# Mutating an antibody Fv against a Pseudonocardia cupin domain

The target is the (S)-ureidoglycine aminohydrolase cupin domain-containing protein from Pseudonocardia.

Target sequence: MSQLLGNAFSAELDWKPKTPTLRTGARYLDSLTADTAVDVWGAEVGEYEGVTADEIFVVLEGKAEVTFHRTGETIVIGPGDIVRLFAGDTDTWRTIETIRKVSFYVPPVESGS

Starting Fv, numbered sequentially along each chain: VH: QVQLQHSGGGLEQPGGSLRISCAASGFTFSKFALSWVRQAPGKGLQWVSTILASGVSTHYADSVRGRFTVSRDTSKNMVYLQMNSLRVEDTALYYCVKYDAEQSFWGQGTLVTVSS VL: DIQMTQSPATLSVSPGETVTLSCRASQSIGDGVAWYRHKAGQAPMILVSGASTRPSGAPARFSGSGYGTEFTLTITSLQSEDFAVYYCLQYYSLRRTFGQGTKVEVK

Backbone model:
């Protein structure tokens, strides 16, 4: 059994429509535990809204603006950026250059976070 | 400290146009969405429009879609609401609003009156 | 859009009373609710955010609760400035929506 799960830059993503005009894609690599997983994810140029999960991701390619609805704050992300998301929120992604990221789904933080 | 200052209100006829403005200071303007909220006489608060940080993403209440345009100028820290094809029911006190995690910041409001 | 329904529409009470206002969302919004007091001629004042968190500057007599679709604001020992209109707001979605308001008036 190989301990190499894959290559985040070259993994072939399963692209599906997210809106009428753009797709998002994913490649599941492993379910580390019941509450954790790792995948490679991508999003085409365009804008869409989503529900956040408990996640840490590293951007490998592309550029996007992410607006968190709770605060209205926008961050700009690109290669090398590491972002922590929390479940239970919503956001808007405006992908400027096609995104590729590796995502680690993590357990929820304990109360007060 | 966050400050939102309004200008541009006034009286218009139905079918007319008006632009109202909001000057922002005390926060990193280029990172935050801003919203317009209005209150008609004797009525409740109504969300009108939101513009995201880049100025590209805009959102409107159904009652104003196609008639109002929200825009921003990051070099001047300004948000604008261009109101076209005005109707009597657009008469309201219009607020510019910035939200935060636990707070919201409201301008003083500007009155728009639409009557013949 | 997410609809926010407030009850009652009007509440007639005396100073010093304790009251509870209600707000219901048309879909689950977690804790993404804020409560505002709005007095004529002033900007709305936030009293509660995150369903139950009292922001800095909000009087201690205001408390909120709820999760999902049902939310309440409790005002203990009403003061003269509390005779006003109260709004709930959902900020779970970027398309913010207000409840229609509850007017608290002197009996």
């Amino acid at each position: 059994m190989s301990q190499l799960l894959g290559n985040a830059f070259s993994a072939e993503l399963d692209w599906k429509p997210k809106t009428p005009t753009l797709r998002t894609g994913a490649r599941y690599l492993d379910s580390l535990t019941a509450d954790t997983a790792v995948d490679v994810w991508g999003a085409e140029v365009g804008e869409y809204e989503g529900v956040t999960a408990d996640e840490i991701f590293v951007v490998l390619e592309g550029k996007a603006e992410v607006t968190f609805h709770r605060t209205g704050e926008t961050i700009v992300i690109g290669p090398g950026d590491i972002v922590r998301l929390f479940a239970g929120d919503t956001d808007t992604w405006r992908t400027i250059e096609t995104i590729r990221k590796v995502s680690f789904y993590v357990p929820p933080v304990e109360s007060g976070s | 400290q966050v400050q939102l200052q309004h200008s541009g209100g006034g009286l218009e006829q139905p079918g007319g146009s008006l632009r109202i403005s909001c000057a922002a200071s005390g926060f990193t303007f280029s990172k935050f969405a801003l919203s317009w909220v209005r209150q008609a006489p004797g009525k409740g608060l109504q969300w009108v429009s939101t513009i995201l940080a880049s100025g590209v993403s805009t959102h409107y209440a159904d009652s104003v879609r196609g008639r109002f345009t929200v825009s921003r100028d990051t070099s001047k820290n300004m948000v604008y609401l261009q109101m076209n094809s005005l109707r009597v029911e657009d008469t309201a006190l219009y607020y510019c609003v910035k939200y935060d995690a636990e707070q919201s910041f409201w301008g003083q409001g500007t009155l728009v009156t639409v009557s013949s | 859009d997410i609809q926010m329904t407030q009850s009652p529409a009007t509440l007639s009470v005396s100073p010093g009373e304790t009251v509870t206002l209600s707000c219901r969302a048309s879909q689950s919004i977690g804790d993404g609710v804020a409560w505002y007091r709005h007095k004529a001629g002033q900007a709305p004042m936030i009293l509660v955010s995150g369903a139950s968190t009292r922001p800095s500057g909000a009087p201690a007599r205001f408390s909120g609760s709820g999760y999902g679709t049902e939310f309440t604001l409790t005002i203990t020992s009403l003061q003269s400035e509390d005779f006003a209109v109260y709004y709930c707001l959902q900020y779970y979605s970027l398309r913010r929506t207000f409840g229609q308001g509850t007017k608290v008036e002197v009996k």

Every structure and outcome here comes from a prediction model, and none has been measured.

## VH L52→M, VH S57→D and VL Y91→A

Do these three mutations compromise recognition of the target?

Result: Yes, predicted recognition is severely compromised.

In the starting design, VH L52 in CDR-H2 rests against target T67 and T92, VH S57 hydrogen-bonds to target E47, and VL Y91 in CDR-L3 packs and hydrogen-bonds with target R70. The variant has no reliable pose. Aspartate may repel E47, and alanine removes the ring beside R70, but the effects cannot be separated.

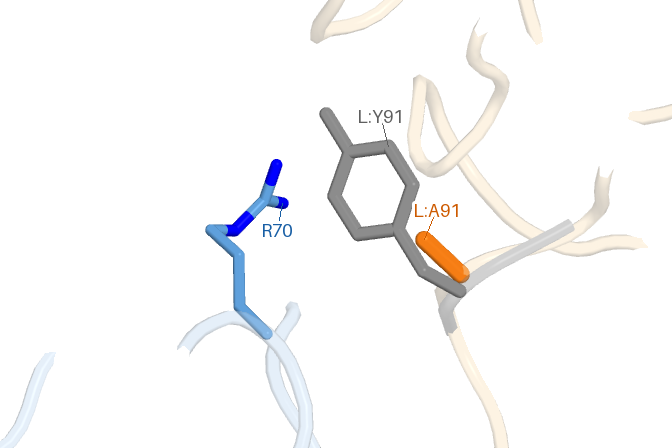
VL Y91→A near target R70, overlaid on the earlier pose, with the old side chain gray, the new one orange and target residues blue. The close-ups each come from a single predicted structure, whose polar contacts are dashed; the text counts only contacts that most of the models share.

## VH S54→T and VH V56→D

Should we expect this CDR-H2 pair to leave binding intact, or change it?

Result: Change it, and much for the worse in the prediction.

VH S54 only grazes target E65 and R94, while VH V56 packs against R94. The model cannot place the variant with confidence. Aspartate might seem a good partner for arginine, but it gives up valine's nonpolar surface and may clash electrostatically with the target's nearby glutamates.

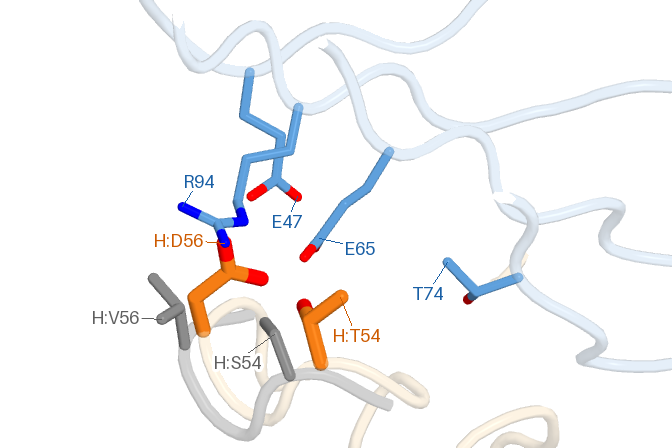
VH S54→T and V56→D overlaid on the earlier pose, with target E47, E65, T74 and R94.

## VH A53→Q and VH D100→Y

Would you expect these substitutions to help the binder engage the target?

Result: No, they should greatly hinder engagement.

VH A53 sits against target T74, and VH D100 in CDR-H3 brushes target R70 and T71. Both replacements are bulkier, so crowding is plausible, though no dependable pose emerges to confirm it.

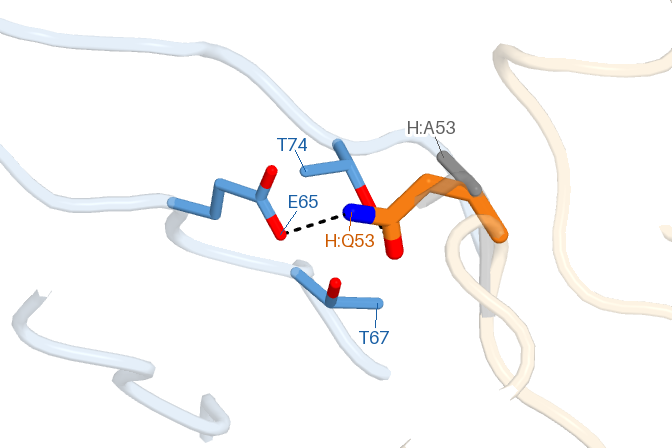
VH A53→Q with target E65, T67 and T74.

## VH F32→Y and VL Y91→F

Does this pair of aromatic swaps compromise recognition?

Result: No, predicted recognition improves, and this becomes the best design so far.

VH 32 in CDR-H1 gains a hydroxyl and still packs against target E73. VL 91 loses its hydroxyl and its hydrogen bond to target R70, but the ring stays against the arginine. That suggests the ring matters more than the bond, although these contacts do not explain the gain.

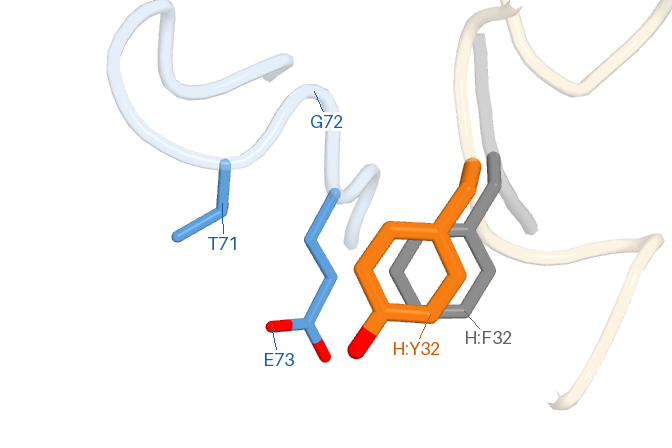
VH F32→Y with target T71, G72 and E73.

## VH K31→Q, VH Y99→V and VL S93→N

Should we expect these mutations to leave binding intact, or change it?

Result: Leave it intact, with predicted binding about level. They are not carried forward.

VH 31 keeps its backbone hydrogen bond to target T74, which needs no particular side chain. VH 99 and VL 93 touch the target only lightly, before and after. VH D100 gains packing on target T71 and VH A101 a backbone bond to target R70, with no clear net benefit.

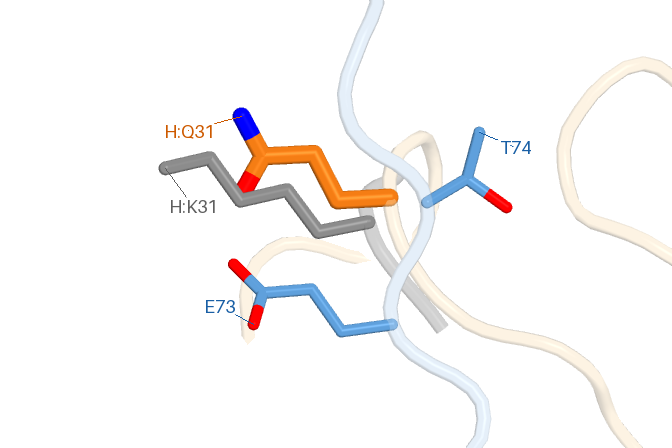
VH K31→Q with target E73 and T74.

## VH S57→Y and VH Y99→D

Would you expect these two changes to help engagement?

Result: No, they should hinder it badly.

VH Y57 lies against target E47 and R94, replacing serine's hydrogen bond to E47. Its neighbors suffer: VH V56 leaves R94, and VH S54 loses a hydrogen bond it makes to target E65 in the best design so far. The large ring probably unsettles CDR-H2.

VH 99 remains peripheral. VH D100 and A101 gain the same contacts as in the previous variant, but VL D31 now sits near the like-charged target D89.

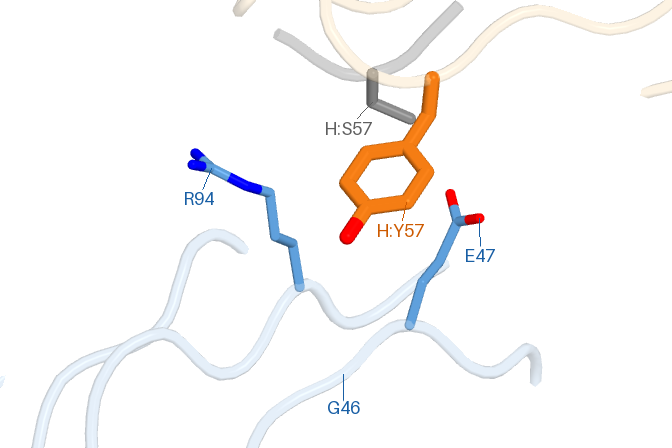
VH S57→Y with target G46, E47 and R94.

## VL D31→N and VL L94→R

Do these VL mutations compromise recognition?

Result: Yes, the model predicts a large loss.

VL D31 in CDR-L1 forms a salt bridge with target R70, and VL L94 packs against target H69 and T92. The variant yields no trustworthy pose. Asparagine removes the bridging charge, while arginine may be too long and polar for leucine's place; either could contribute.

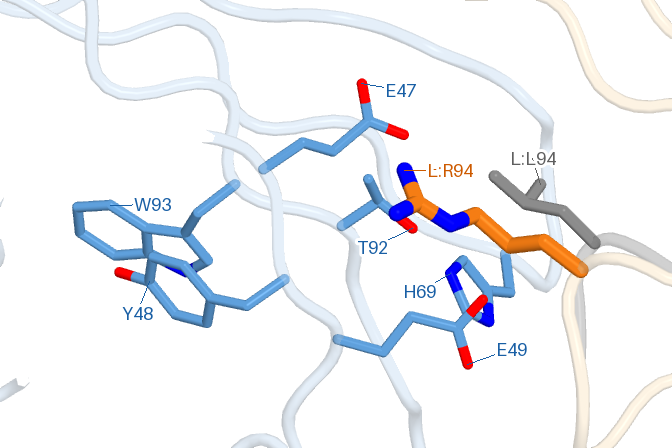
VL L94→R overlaid on the earlier pose, with target E47, Y48, E49, H69, T92 and W93.

## VH S57→R, VL S93→R and VL L94→I

Should we expect this trio to leave binding intact, or change it?

Result: Change it, for the worse according to the model.

VH R57 trades serine's hydrogen bond for a salt bridge to target E47. VL R93 turns a glancing contact into a salt bridge to target E49 and packs on target T90, while VL R96 gains a bond to target R70's backbone. However, VL I94 keeps target H69 but loses T92, and VH S54 loses target E65. Exposed salt bridges compete with water and may not repay the disturbed fit.

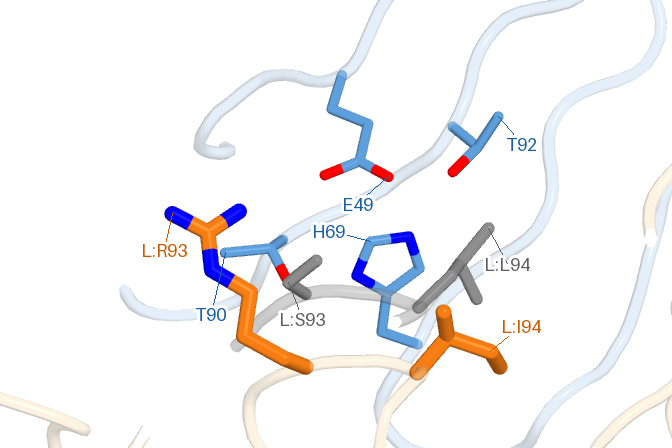
VL S93→R and L94→I with target E49, H69, T90 and T92.

## VH Y32→F, VH Y99→F and VL G30→L

Would you expect these mutations to help engagement?

Result: Yes, they should help, and this is now the best design so far.

VL G30 in CDR-L1 has no lasting target contact, whereas leucine reaches target V51, a natural nonpolar pairing. VH 32 returns to phenylalanine, still against target E73, and VH 99 still skims target T71. Backbone hydrogen bonds appear from VH A101 to target R70 and from VL L94 to target E49. The leucine is an appealing explanation, but is not tested alone.

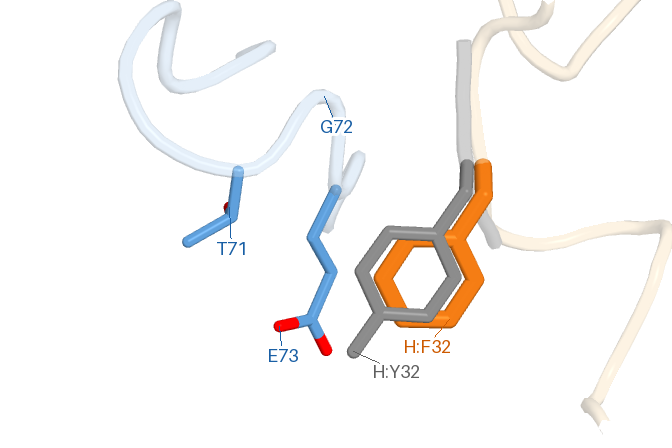
VH Y32→F with target T71, G72 and E73.

## VH L52→R and VL Y92→F

Does this combination compromise recognition?

Result: Yes, predicted recognition falls sharply.

The binder shifts to a different pose. VH L52 packs on target T67, but arginine finds no stable partner. VL Y92 packs on target T90 and makes backbone hydrogen bonds with H69 and T90, while F92 merely grazes target V51 and T90. Phenylalanine has the same backbone, so the lost bonds probably reflect the shift.

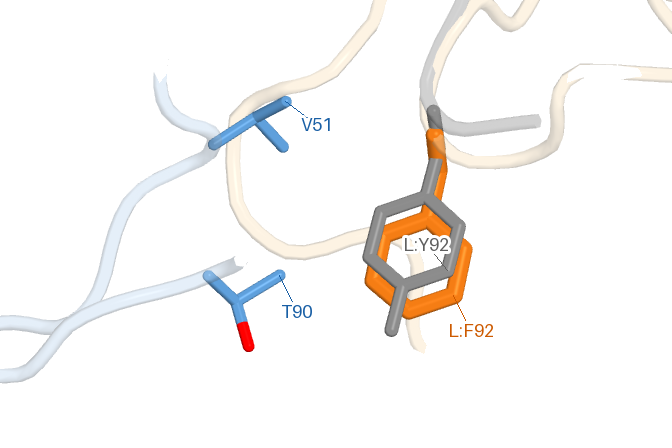
VL Y92→F with target V51 and T90, the old binder overlaid on the new pose.

## VH K31→Y and VL Y92→T

Should we expect this pair to leave binding intact, or change it?

Result: Change it, with a steep predicted decline.

VH Y31 retains the backbone bond to target T74. VL T92 retains tyrosine's bonds to target H69 and T90, along with the T90 packing. The contacts leave this drop unexplained.

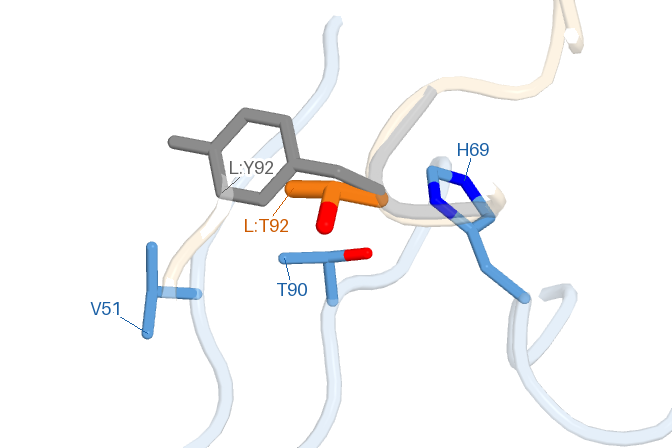
VL Y92→T with target V51, H69 and T90.

## VH K31→R and VL Y92→F

Would you expect these conservative swaps to help engagement?

Result: No, they should hinder it considerably.

The original residues make backbone bonds, VH K31 to target T74 and VL Y92 to target H69 and T90. The variant has no convincing pose. Both variants containing VL F92 fare badly, which casts suspicion on it, though each carries another mutation.

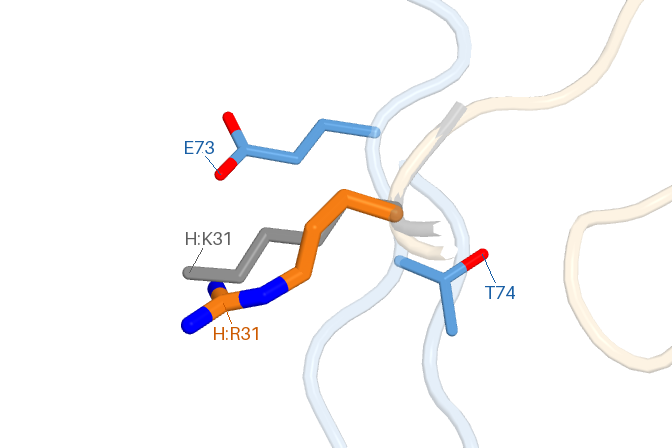
VH K31→R overlaid on the earlier pose, with target E73 and T74.

## VL S49→R and VL L94→F

Do these larger side chains compromise recognition?

Result: Yes, heavily, according to the prediction.

VL S49 is a framework residue with no regular target contact. VL L94 fits against target H69 and T92 and bonds to target E49 through its backbone. A rigid ring may not suit that space, but without a credible pose the framework change cannot be excluded.

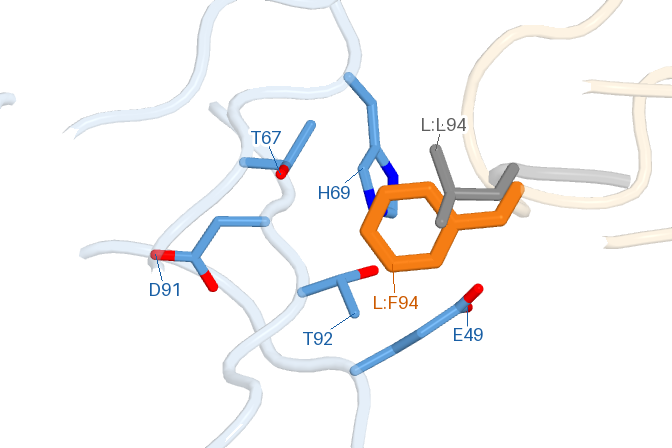
VL L94→F overlaid on the earlier pose, with target E49, T67, H69, D91 and T92.

## VH D100→Q, VL D31→L and VL S93→D

Should we expect these changes to leave binding intact, or change it?

Result: Change it, leaving predicted binding far weaker.

VH 100 goes from packing on target T71 to brushing it, and VL L31 gives up the salt bridge to target R70 for no steady contact. VL D93 draws away from target E49, perhaps through charge repulsion. Next door, VL L94 loses both its E49 bond and its packing on target T92, so the damage may involve CDR-L3.

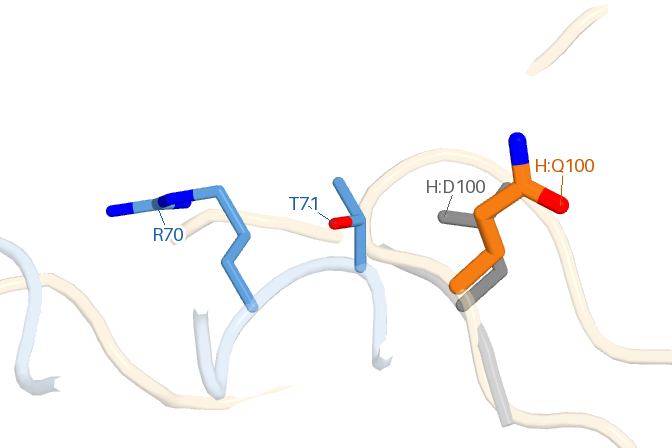
VH D100→Q with target R70 and T71.

## VH L52→E and VH F99→N

Would you expect two polar replacements to help engagement?

Result: No, engagement should suffer greatly.

VH L52 covers target T67, while VH F99 hardly reaches target T71. The model settles on no clear pose. Glutamate puts a charge at a packing site near target E47, a plausible cost.

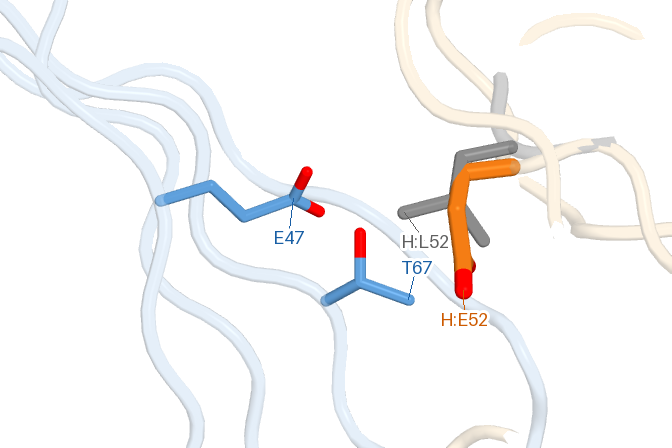
VH L52→E overlaid on the earlier pose, with target E47 and T67.

## VH F32→G, VH S57→Y and VH F99→M

Do these VH mutations compromise recognition?

Result: Yes, modelled recognition is far poorer.

Glycine removes the VH ring that lies on target E73, tyrosine again replaces the serine bonded to target E47, and methionine alters a marginal contact with target T71. No pose is reliable, but lost packing and CDR-H2 crowding are reasonable suspects.

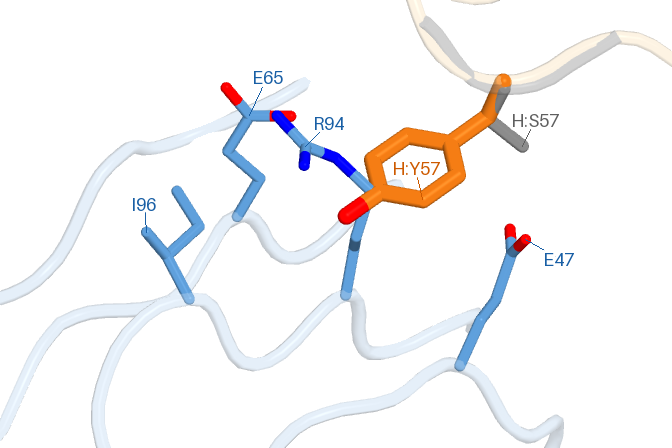
VH S57→Y overlaid on the earlier pose, with target E47, E65, R94 and I96.

## VH L52→G, VL L30→G and VL F91→Y

Should we expect this set to leave binding intact, or change it?

Result: Change it, with a major predicted loss.

The glycines remove the leucines that meet target T67 and V51, and VL 91 regains its hydroxyl beside target R70. The model cannot dock the variant confidently. Both VL residues occur in the starting design, which docks, so VH G52 is the likeliest cause.

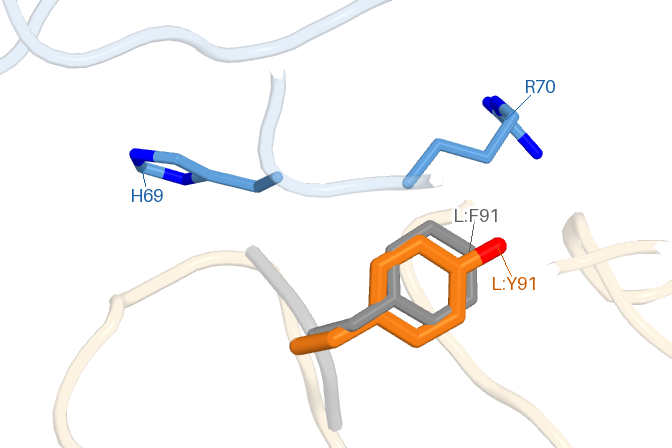
VL F91→Y overlaid on the earlier pose, with target H69 and R70.

## VH D100→G, VL D31→H and VL Y92→R

Would you expect these three mutations to help engagement?

Result: No, predicted engagement seems about the same, and they are not kept.

VL R92 preserves the backbone bonds to target H69 and T90 and the packing on T90. VL H31 loses the salt bridge to target R70 and just grazes target G88. VH G100 loosens from target T71, and VH A101 loses its bond to R70. These contacts appear dispensable in this combination, although they do not reveal what compensates.

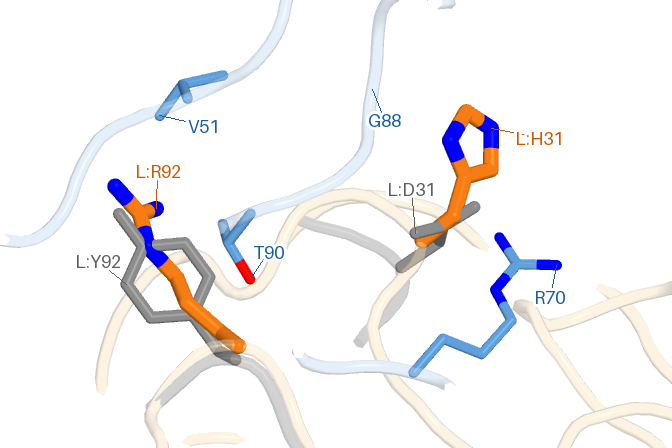
VL Y92→R and D31→H with target V51, R70, G88 and T90.

## What the target wants from a binder

The best design overall carries VH Y99→F, VL G30→L and VL Y91→F. It is predicted to bind far better than the start, with a confidently modelled interface.

Final sequence: VH: QVQLQHSGGGLEQPGGSLRISCAASGFTFSKFALSWVRQAPGKGLQWVSTILASGVSTHYADSVRGRFTVSRDTSKNMVYLQMNSLRVEDTALYYCVKFDAEQSFWGQGTLVTVSS VL: DIQMTQSPATLSVSPGETVTLSCRASQSILDGVAWYRHKAGQAPMILVSGASTRPSGAPARFSGSGYGTEFTLTITSLQSEDFAVYYCLQFYSLRRTFGQGTKVEVK

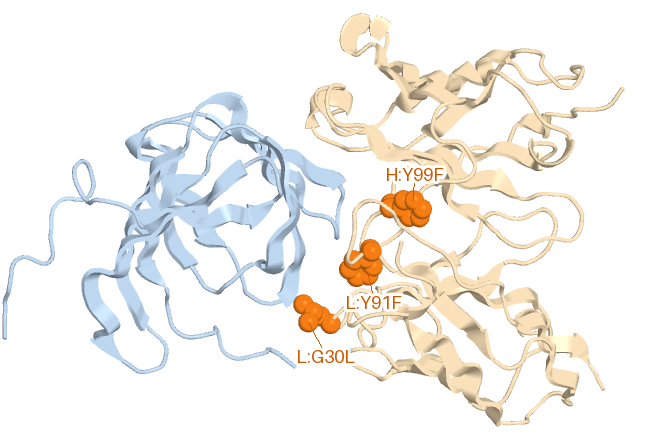
The final complex, with the target pale blue, the binder pale orange and side chains that differ from the start as orange spheres.

The predictions favor a binder that grips the target's H69–T71 loop and neighboring strands. Backbone hydrogen bonds carry much of this, from VH K31, A33 and A101 to target T74, G72 and R70, and from VL Y92 and L94 to target H69, T90 and E49. VL R96 also bonds to the H69 backbone.

Around these, the model prefers rings at VH 32 and VL 91, against target E73 and R70, and leucines at VH 52, VL 30 and VL 94, against target T67, V51 and H69/T92. CDR-H2 does best with compact side chains: VH A53 on target T74, V56 on R94, and S54 and S57 bonding to E65 and E47.

Since mutations always come in groups, the cautions are inferences. The predictions argue against replacing VH L52 or VL L94, adding bulk or charge to CDR-H2, and using phenylalanine or threonine at VL 92. They favor preserving close packing and backbone bonds over adding salt bridges.